Fitting a minibinder to the WH1 domain of a Rep initiator

The surface this binder covers is mostly helical, with exposed hydrophobic side chains bordered by charged ones. It belongs to an initiator Rep protein WH1 domain-containing protein from Alphaproteobacteria, and the sequence shown may be just one domain of that protein.

Target: MGKTLAQRYNSDGIVKAGEMIEVKNTSALTLHDRRVLNLLIRHAADKIADDREHVIPMRELRSSHKGGERVRDSIERLMTTLVLVPTKDSKGRKATRRTTLLADTTTTDDEENPQGEVRYSFSPTMRDILRRSEYWGRIKPYVMFAFSTKYALALYEALCLRRNLARSEQDFSIGEFREMLGVAPDKLKAFPQLKQSALAPAIGEINTLSDFNVEVEPLREGGQQRGTLTGFRVRWESKEPEAWNEVLTELMRPKVGRKARLRGTVESVAGVLALV

Starting design: DDIEEMLEELFKMKEKMMKMIQSGNPSIKKLSKLLKKFRKLLMKFLKLIKKKRKKKPGFKISKKMFQMIDDLIEFLFFIKKYIDELKEEEEKEE

Co-folded model of the target and the binder:
């Protein structure tokens, strides 16, 4: 039991293909679903593109608290959510592949069985894409498990993909940014709602619980404070080791009250967002 | 110096804990005690680096040292999860 987990120790993190980080139409996935996907990716490792089933103990995928989401439910959403992958057709024209993340799965019926397992394969489309993938983000598991919102995890993965770029800044249209966060088309339509419910919490968690610092600036027509919102400028940097002391302090505290503590931090950082 | 000594001690503690879990039957009490000491020393180490950078703006952390620190942090959360799982297994058997 303990020996098996010790054999899985790996300081490399979760190596996630850029195409999987940038897959579109993910708003139906919960935070737990995204964590499960990442754990399945890590477990498959260098065999992720193989035409095979992988087998993982169900306990590796369970929520850390009672009343958490069931593994079975997360697996089913990963099998049934239609995701979109930009590609090209046979003539080199812009096209879209429509697929699921997982293909066939088998799960032990008794979710509490200590010997329970999940057998899974990635969809044929995903395996084909992963076979050709040339860019990757490295996701730190301890950061992934610290987040309380899927928007924080989505933004964090996008930063991991961009960590080594010479330019640590990128502009996104409103649609691109909402897609990156996994915001449903019919949710959080007004910018104040997006800011309060998704963006500010995500920035706060990244800045206090992760190895990045991030700033997000709204972009407006003519650069004017009163102008129509046109997009977002994201700037990032890796934290210095000494800043990790504050991260470790928060990660070692009970999660109770964390949201309130982060709310105070987000309000301070949200000064950049006040350019609305 | 103090930075190098603390880093050496942190890796010795990591190796000691790794040997214990590789043995297949580690003491939860002993691992928990070592984890507590390891966490305290890592926090002291990070505070020392912060203090030195504040006093000497030209002080830099090498890429190698950055990777070593990252490994120590990753190990901290790995071993905490490992101990928590051992405790959970012990409770189920009772």
């Amino acid at each position: 039991m303990g020996k098996t987990l010790a054999q899985r120790y790996n300081s490399d993190g979760i190596v996630k293909a850029g195409e999987m980080i940038e897959v579109k139409n993910t708003s139906a996935l919960t935070l737990h679903d995204r964590r499960v996907l990442n754990l399945l990716i890590r477990h498959a490792a260098d065999k992720i593109a193989d035409d095979r089933e992988h087998v993982i103990p169900m306990r590796e995928l369970r929520s850390s608290h009672k009343g958490g989401e069931r593994v079975r439910d997360s697996i089913e959403r990963l099998m049934t959510t239609l995701v979109l992958v930009p590609t090209k057709d046979s003539k080199g024209r812009k096209a879209t592949r429509r697929t699921t993340l997982l293909a066939d799965t088998t799960t032990t019926d008794d979710e509490e069985n200590p010997q329970g397992e999940v057998r899974y394969s990635f969809s044929p489309t995903m395996r084909d894409i992963l076979r050709r993938s040339e860019y990757w983000g490295r996701i730190k598991p301890y950061v992934m498990f610290a987040f309380s919102t899927k928007y924080a995890l989505a933004l964090y993965e996008a930063l991991c993909l961009r960590r080594n770029l010479a330019r640590s800044e990128q502009d996104f249209s409103i649609g691109e940014f909402r897609e990156m966060l996994g915001v449903a088309p019919d949710k959080l339509k007004a910018f104040p709602q997006l800011k309060q419910s998704a963006l500010a919490p995500a920035i706060g968690e990244i800045n206090t619980l992760s190895d990045f610092n991030v700033e997000v600036e709204p972009l407006r027509e003519g650069g004017q404070q009163r102008g129509t919102l046109t997009g977002f400028r994201v700037r990032w940097e890796s934290k210095e080791p000494e800043a990790w002391n504050e991260v470790l302090t928060e990660l070692m505290r009970p999660k109770v009250g964390r949201k309130a503590r982060l709310r105070g931090t987000v309000e301070s950082v949200a000064g950049v967002l006040a350019l609305v | 110096d103090d930075i190098e000594e603390m880093l050496e001690e942190l890796f010795k503690m990591k190796e000691k804990m790794m040997k214990m879990i590789q043995s297949g039957n580690p003491s939860i009490k002993k691992l928990s005690k070592l984890l507590k000491k390891f966490r305290k020393l890592l926090m002291k180490f990070l505070k020392l680096i912060k203090k030195k950078r504040k006093k000497k703006p030209g002080f830099k952390i090498s890429k190698k040292m950055f990777q070593m620190i990252d490994d120590l942090i990753e190990f901290l959360f790995f071993i905490k999860k490992y101990i928590d799982e051992l405790k959970e297994e012990e409770e189920k058997e009772e």

On the target, a helical stretch presents P241, W244, L248 and M252, with Y142 alongside and the charges of K140, E240 and E242 nearby. The 94-residue minibinder meets this patch with its second and third helices. Every structure and outcome here is a computer model's prediction, and none comes from an experiment. A script picks the mutations, and each mutant is built on the running best and compared with it.

1. L46H, in the binder's second helix, is disfavored by the calculation. The leucine rests against the target's W244, N245 and L248, while the histidine mutant has no reliable modelled placement. A polar ring is probably a poor substitute beside tryptophan and leucine, though there are no new contacts to confirm it. The starting design remains the running best.

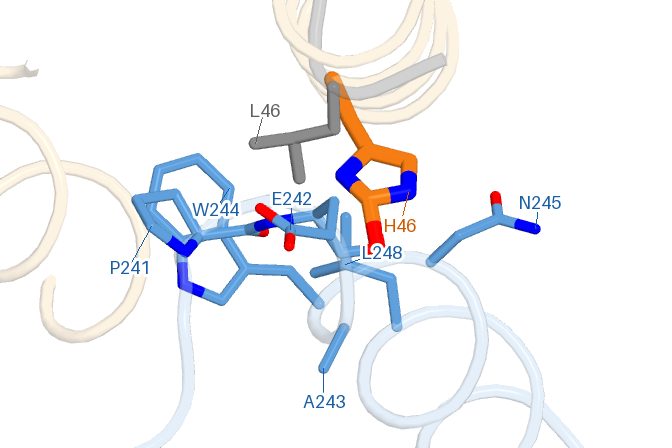
L46H near the target's W244, N245 and L248, with the old side chain in gray, the new one in orange and target residues in blue. These views use one predicted model apiece and draw its polar contacts as dashes; the text follows the consensus of the predictions, so the two can differ.

2. With R39F, also in the second helix, predicted affinity increases sharply. The arginine lies against the target's M252, and phenylalanine keeps that contact while reaching L248 too. An uncharged ring plausibly suits these greasy neighbors better than a charged group does. Along the helix, the binder's M43 gains a backbone hydrogen bond with the target's N245, although some contacts go, including the salt bridge from binder K50 to target E246. This mutant becomes the running best.

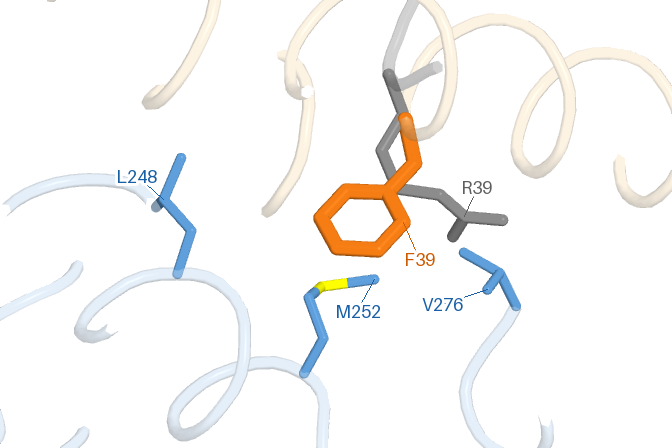
R39F with the target's L248 and M252.

3. L46D is strongly disfavored by the calculation. In the running best, this second-helix leucine leans on the target's W244; with aspartate, the model cannot settle on a bound arrangement. As with histidine, the likely problem is a polar group at a hydrophobic contact, now with a negative charge close to the target's E242. Leucine stays.

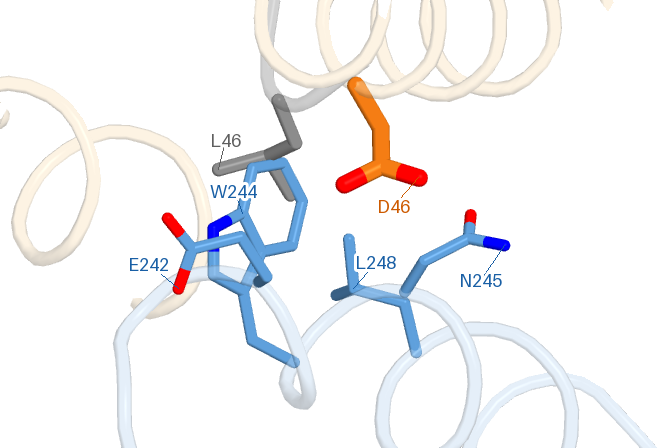
L46D beside the target's E242, W244, N245 and L248.

4. R53D/Q67N/I69V/D70E, one mutation in the second helix and three in the third, brings a large decrease in predicted affinity. Beforehand, the binder's R53 forms salt bridges with the target's E240 and E242, and its D70 pairs with the target's K140. Binder Q67 only grazes the target, and I69 has no consistent contact. The mutant cannot be placed with confidence. Putting a negative charge beside the glutamates is an obvious suspect, but no mutation is tested alone, and the whole set is dropped.

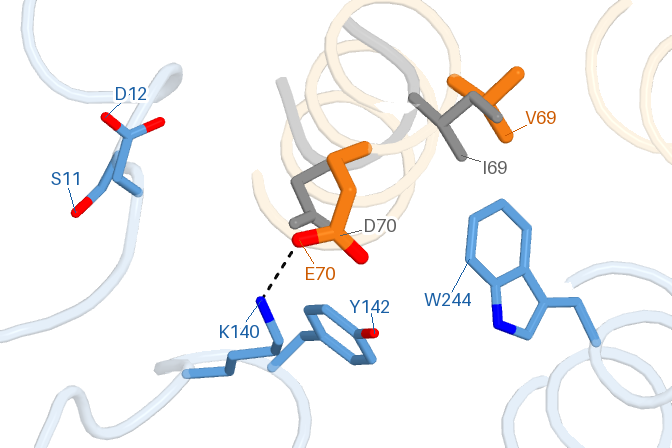
D70E and I69V with the target's D12, K140, Y142 and W244.

5. K40L leaves predicted affinity essentially unchanged. Neither lysine nor leucine at this second-helix position makes lasting contact with the target, so the added hydrophobic surface apparently has nothing to work with. The running best keeps its lysine.

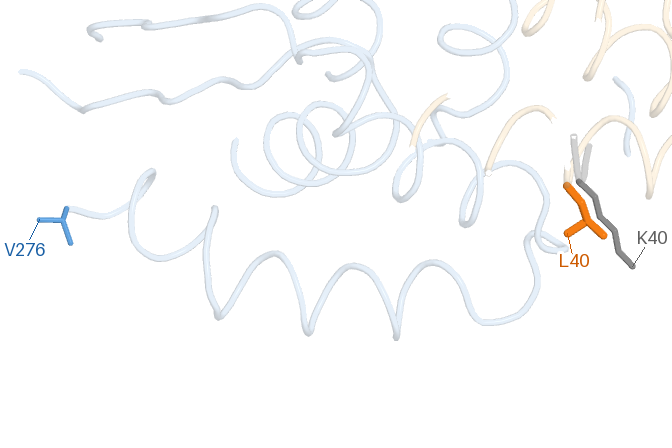
K40L and the target's V276.

6. The calculation is indifferent to I61V, in the loop between the binder's second and third helices. Both side chains sit against the target's P241, which suggests that valine, one carbon smaller, is enough to reach the proline ring. Isoleucine is retained.

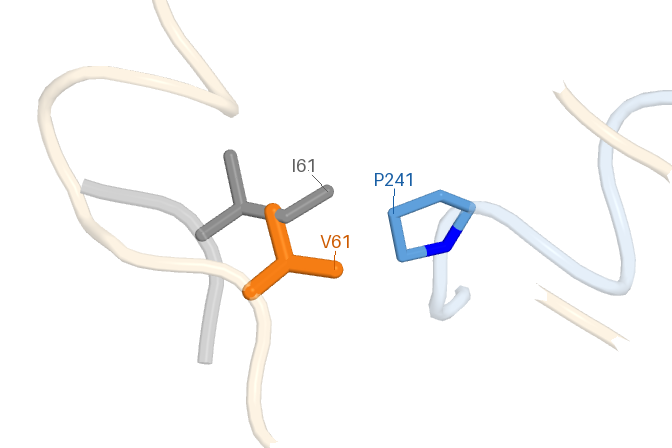
I61V next to the target's P241.

7. For L46Y/K47R/Q67V/L76F, spread over the second and third helices, predicted affinity decreases steeply. Tyrosine 46 keeps the contact with the target's W244 and adds L248, and phenylalanine 76 touches the target's M252 as the leucine did. Binder positions 47 and 67 are marginal before and after. Elsewhere, binder D70 gains a hydrogen bond to target Y142, but M43 loses its bond with target N245 and F77 slips off target M252. The larger rings may disturb the fit between helices, though the blame cannot be divided. None of these mutations is kept.

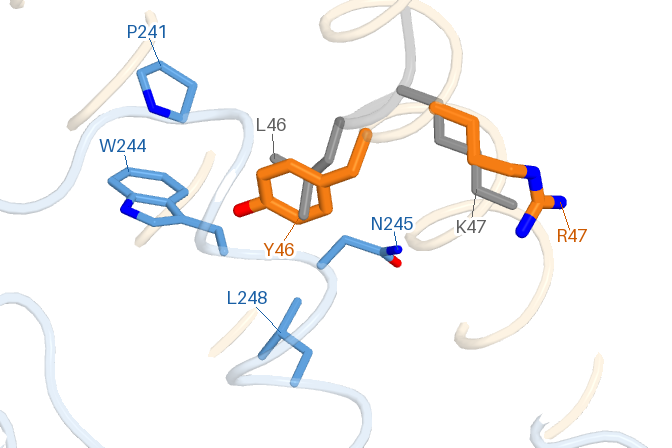
L46Y and K47R with the target's P241, W244, N245 and L248.

8. F77M, in the third helix, is favored by the calculation. Phenylalanine touches the target's Y142, L248, L251 and M252, whereas methionine keeps only Y142 and L251, so the contacts alone do not explain the gain. Perhaps a flexible hydrophobic chain settles here more easily than a rigid ring. F77M joins the running best.

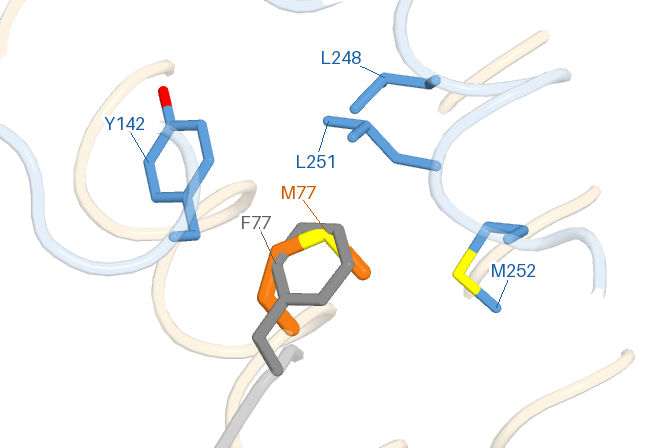
F77M among the target's Y142, L248, L251 and M252.

9. On its own, L76F causes a large decrease in predicted affinity. This third-helix leucine contacts the target's L248 and M252, but phenylalanine holds only M252. The binder's L35 also loses target M252, and its F39 loses target L248, suggesting that the ring crowds its neighbors out of position. The same mutation may have contributed to the drop in mutant 7. Leucine stays.

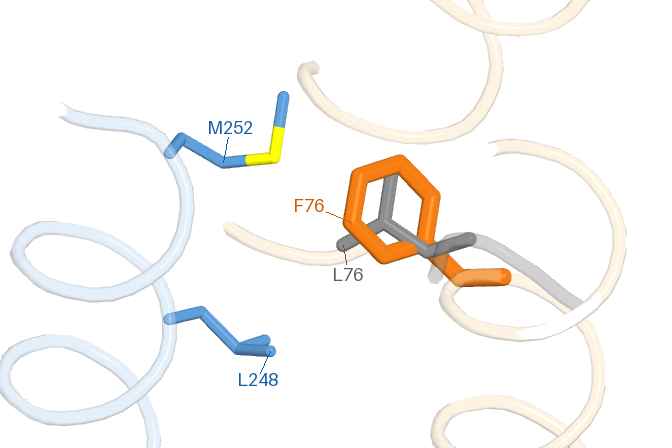
L76F with the target's L248 and M252.

10. Predicted affinity increases with M6Q/M20L/I73A/K81R. The first two mutations lie in the binder's first helix and have no regular target contact before or after. In the third helix, alanine 73 still meets the target's Y142, W244 and L248, and arginine 81 reaches the target's F145, which the lysine did not. Other contacts shift: binder F39 picks up target T249 and binder K14 hydrogen bonds to target Y9, while the bond from M43 to target N245 is among the losses. A smaller residue at 73 might let the helix sit closer, but no single mutation can claim the credit. All four are carried forward.

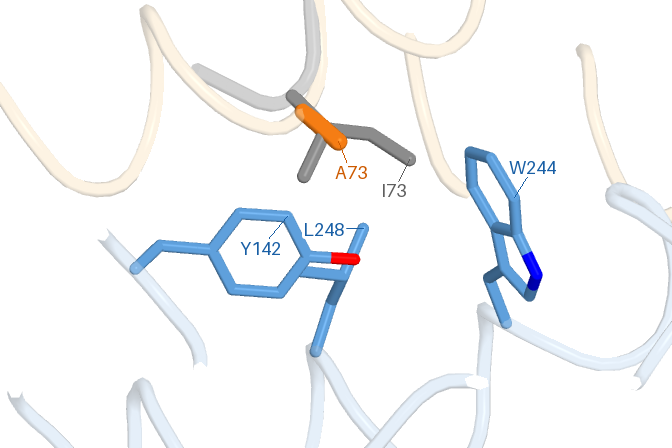
I73A facing the target's Y142, W244 and L248.

11. The calculation strongly disfavors K80Y, further along the third helix. Lysine and tyrosine both lie against the target's M252, so the contacts offer no explanation. The ring may be too bulky here, or the lost positive charge may matter. Lysine remains.

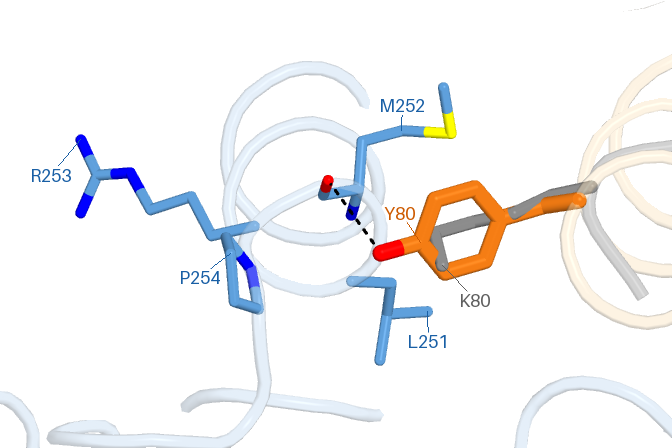
K80Y near the target's L251, M252, R253 and P254.

12. F66Y, early in the third helix, is favored by the calculation. The ring stays against the target's P241 and W244, and the new hydroxyl hydrogen bonds to the target's K140. This seems to suit a spot where hydrophobic surface meets a charged rim, even though binder K14 loses target Y9 and binder L46 loses target W244. The mutant becomes the running best.

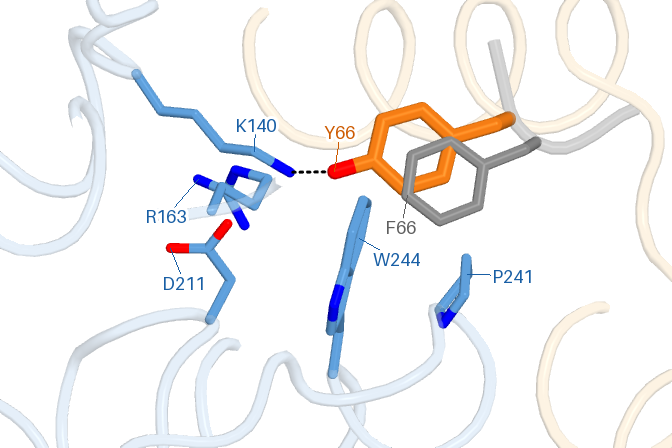
F66Y with the target's K140, P241 and W244.

13. With K50G, in the second helix, predicted affinity decreases. Lysine lies along the target's E242, which glycine scarcely reaches. The binder's L46 and I49 also lose E242, and Y66 loses its hydrogen bond to target K140, although L46 regains target W244. Glycine removes a side chain and tends to loosen helices, and either effect could be responsible. Lysine is kept.

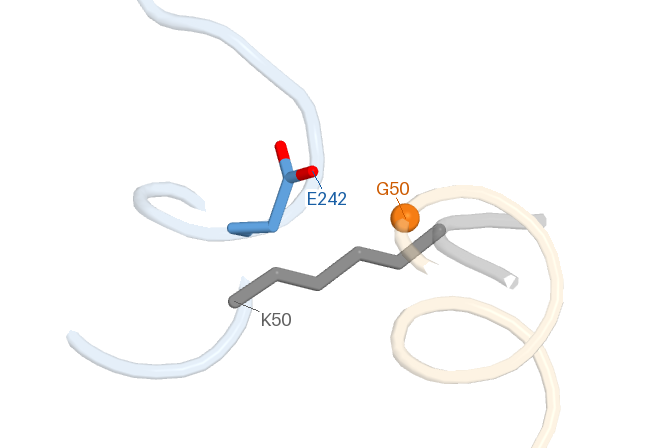
K50G and the target's E242.

14. Q67K, in the third helix, makes no real difference to predicted affinity. Like the glutamine, lysine only brushes the target's D12, with no salt bridge despite the opposite charges. New contacts from binder K14 and F78 to target Y9, and from F78 to target R8, bring no evident benefit. The mutation is not adopted.

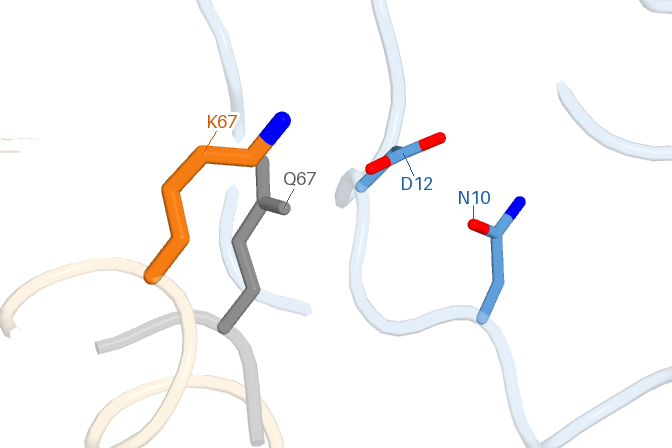
Q67K near the target's N10 and D12.

The best design overall is mutant 12, which carries M6Q/M20L/R39F/F66Y/I73A/F77M/K81R. Its interface is modelled with confidence, and the calculation favors it over the start by a wide margin.

Final design: DDIEEQLEELFKMKEKMMKLIQSGNPSIKKLSKLLKKFFKLLMKFLKLIKKKRKKKPGFKISKKMYQMIDDLAEFLMFIKRYIDELKEEEEKEE

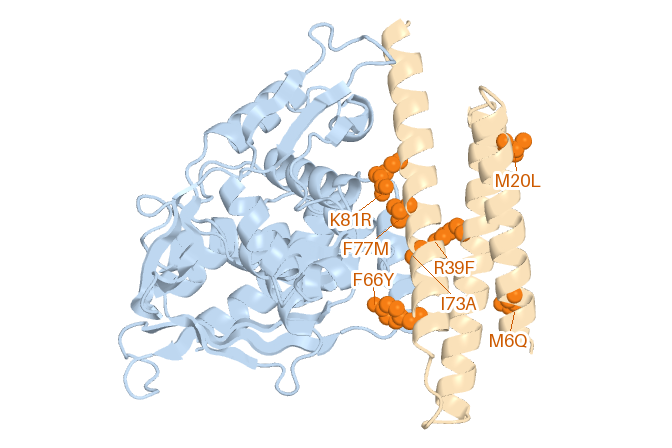
The final complex, with the target in pale blue, the binder in pale orange and side chains that differ from the start as orange spheres.

What the predictions favor on this target is well-fitted hydrophobic cover for its W244, L248, L251, M252 and Y142. On the binder, that means phenylalanine at 39, leucine at 46 and 76, and methionine at 77, with isoleucine or valine at 61 against the target's P241. Alanine at 73 and arginine at 81 fit too, though they are tested only as part of a group.

At the rim, the predictions favor polar partners: binder Y66 and D70 for the target's K140, and binder K50 and R53 beside its acidic E240 and E242, with the case for D70 and R53 resting on contacts and one combined mutant. They argue against histidine or aspartate at 46, phenylalanine at 76, tyrosine at 80 and glycine at 50. An aromatic ring is worth adding where it finds room, as it appears to at 39, but a hydrophobic patch does not welcome one everywhere.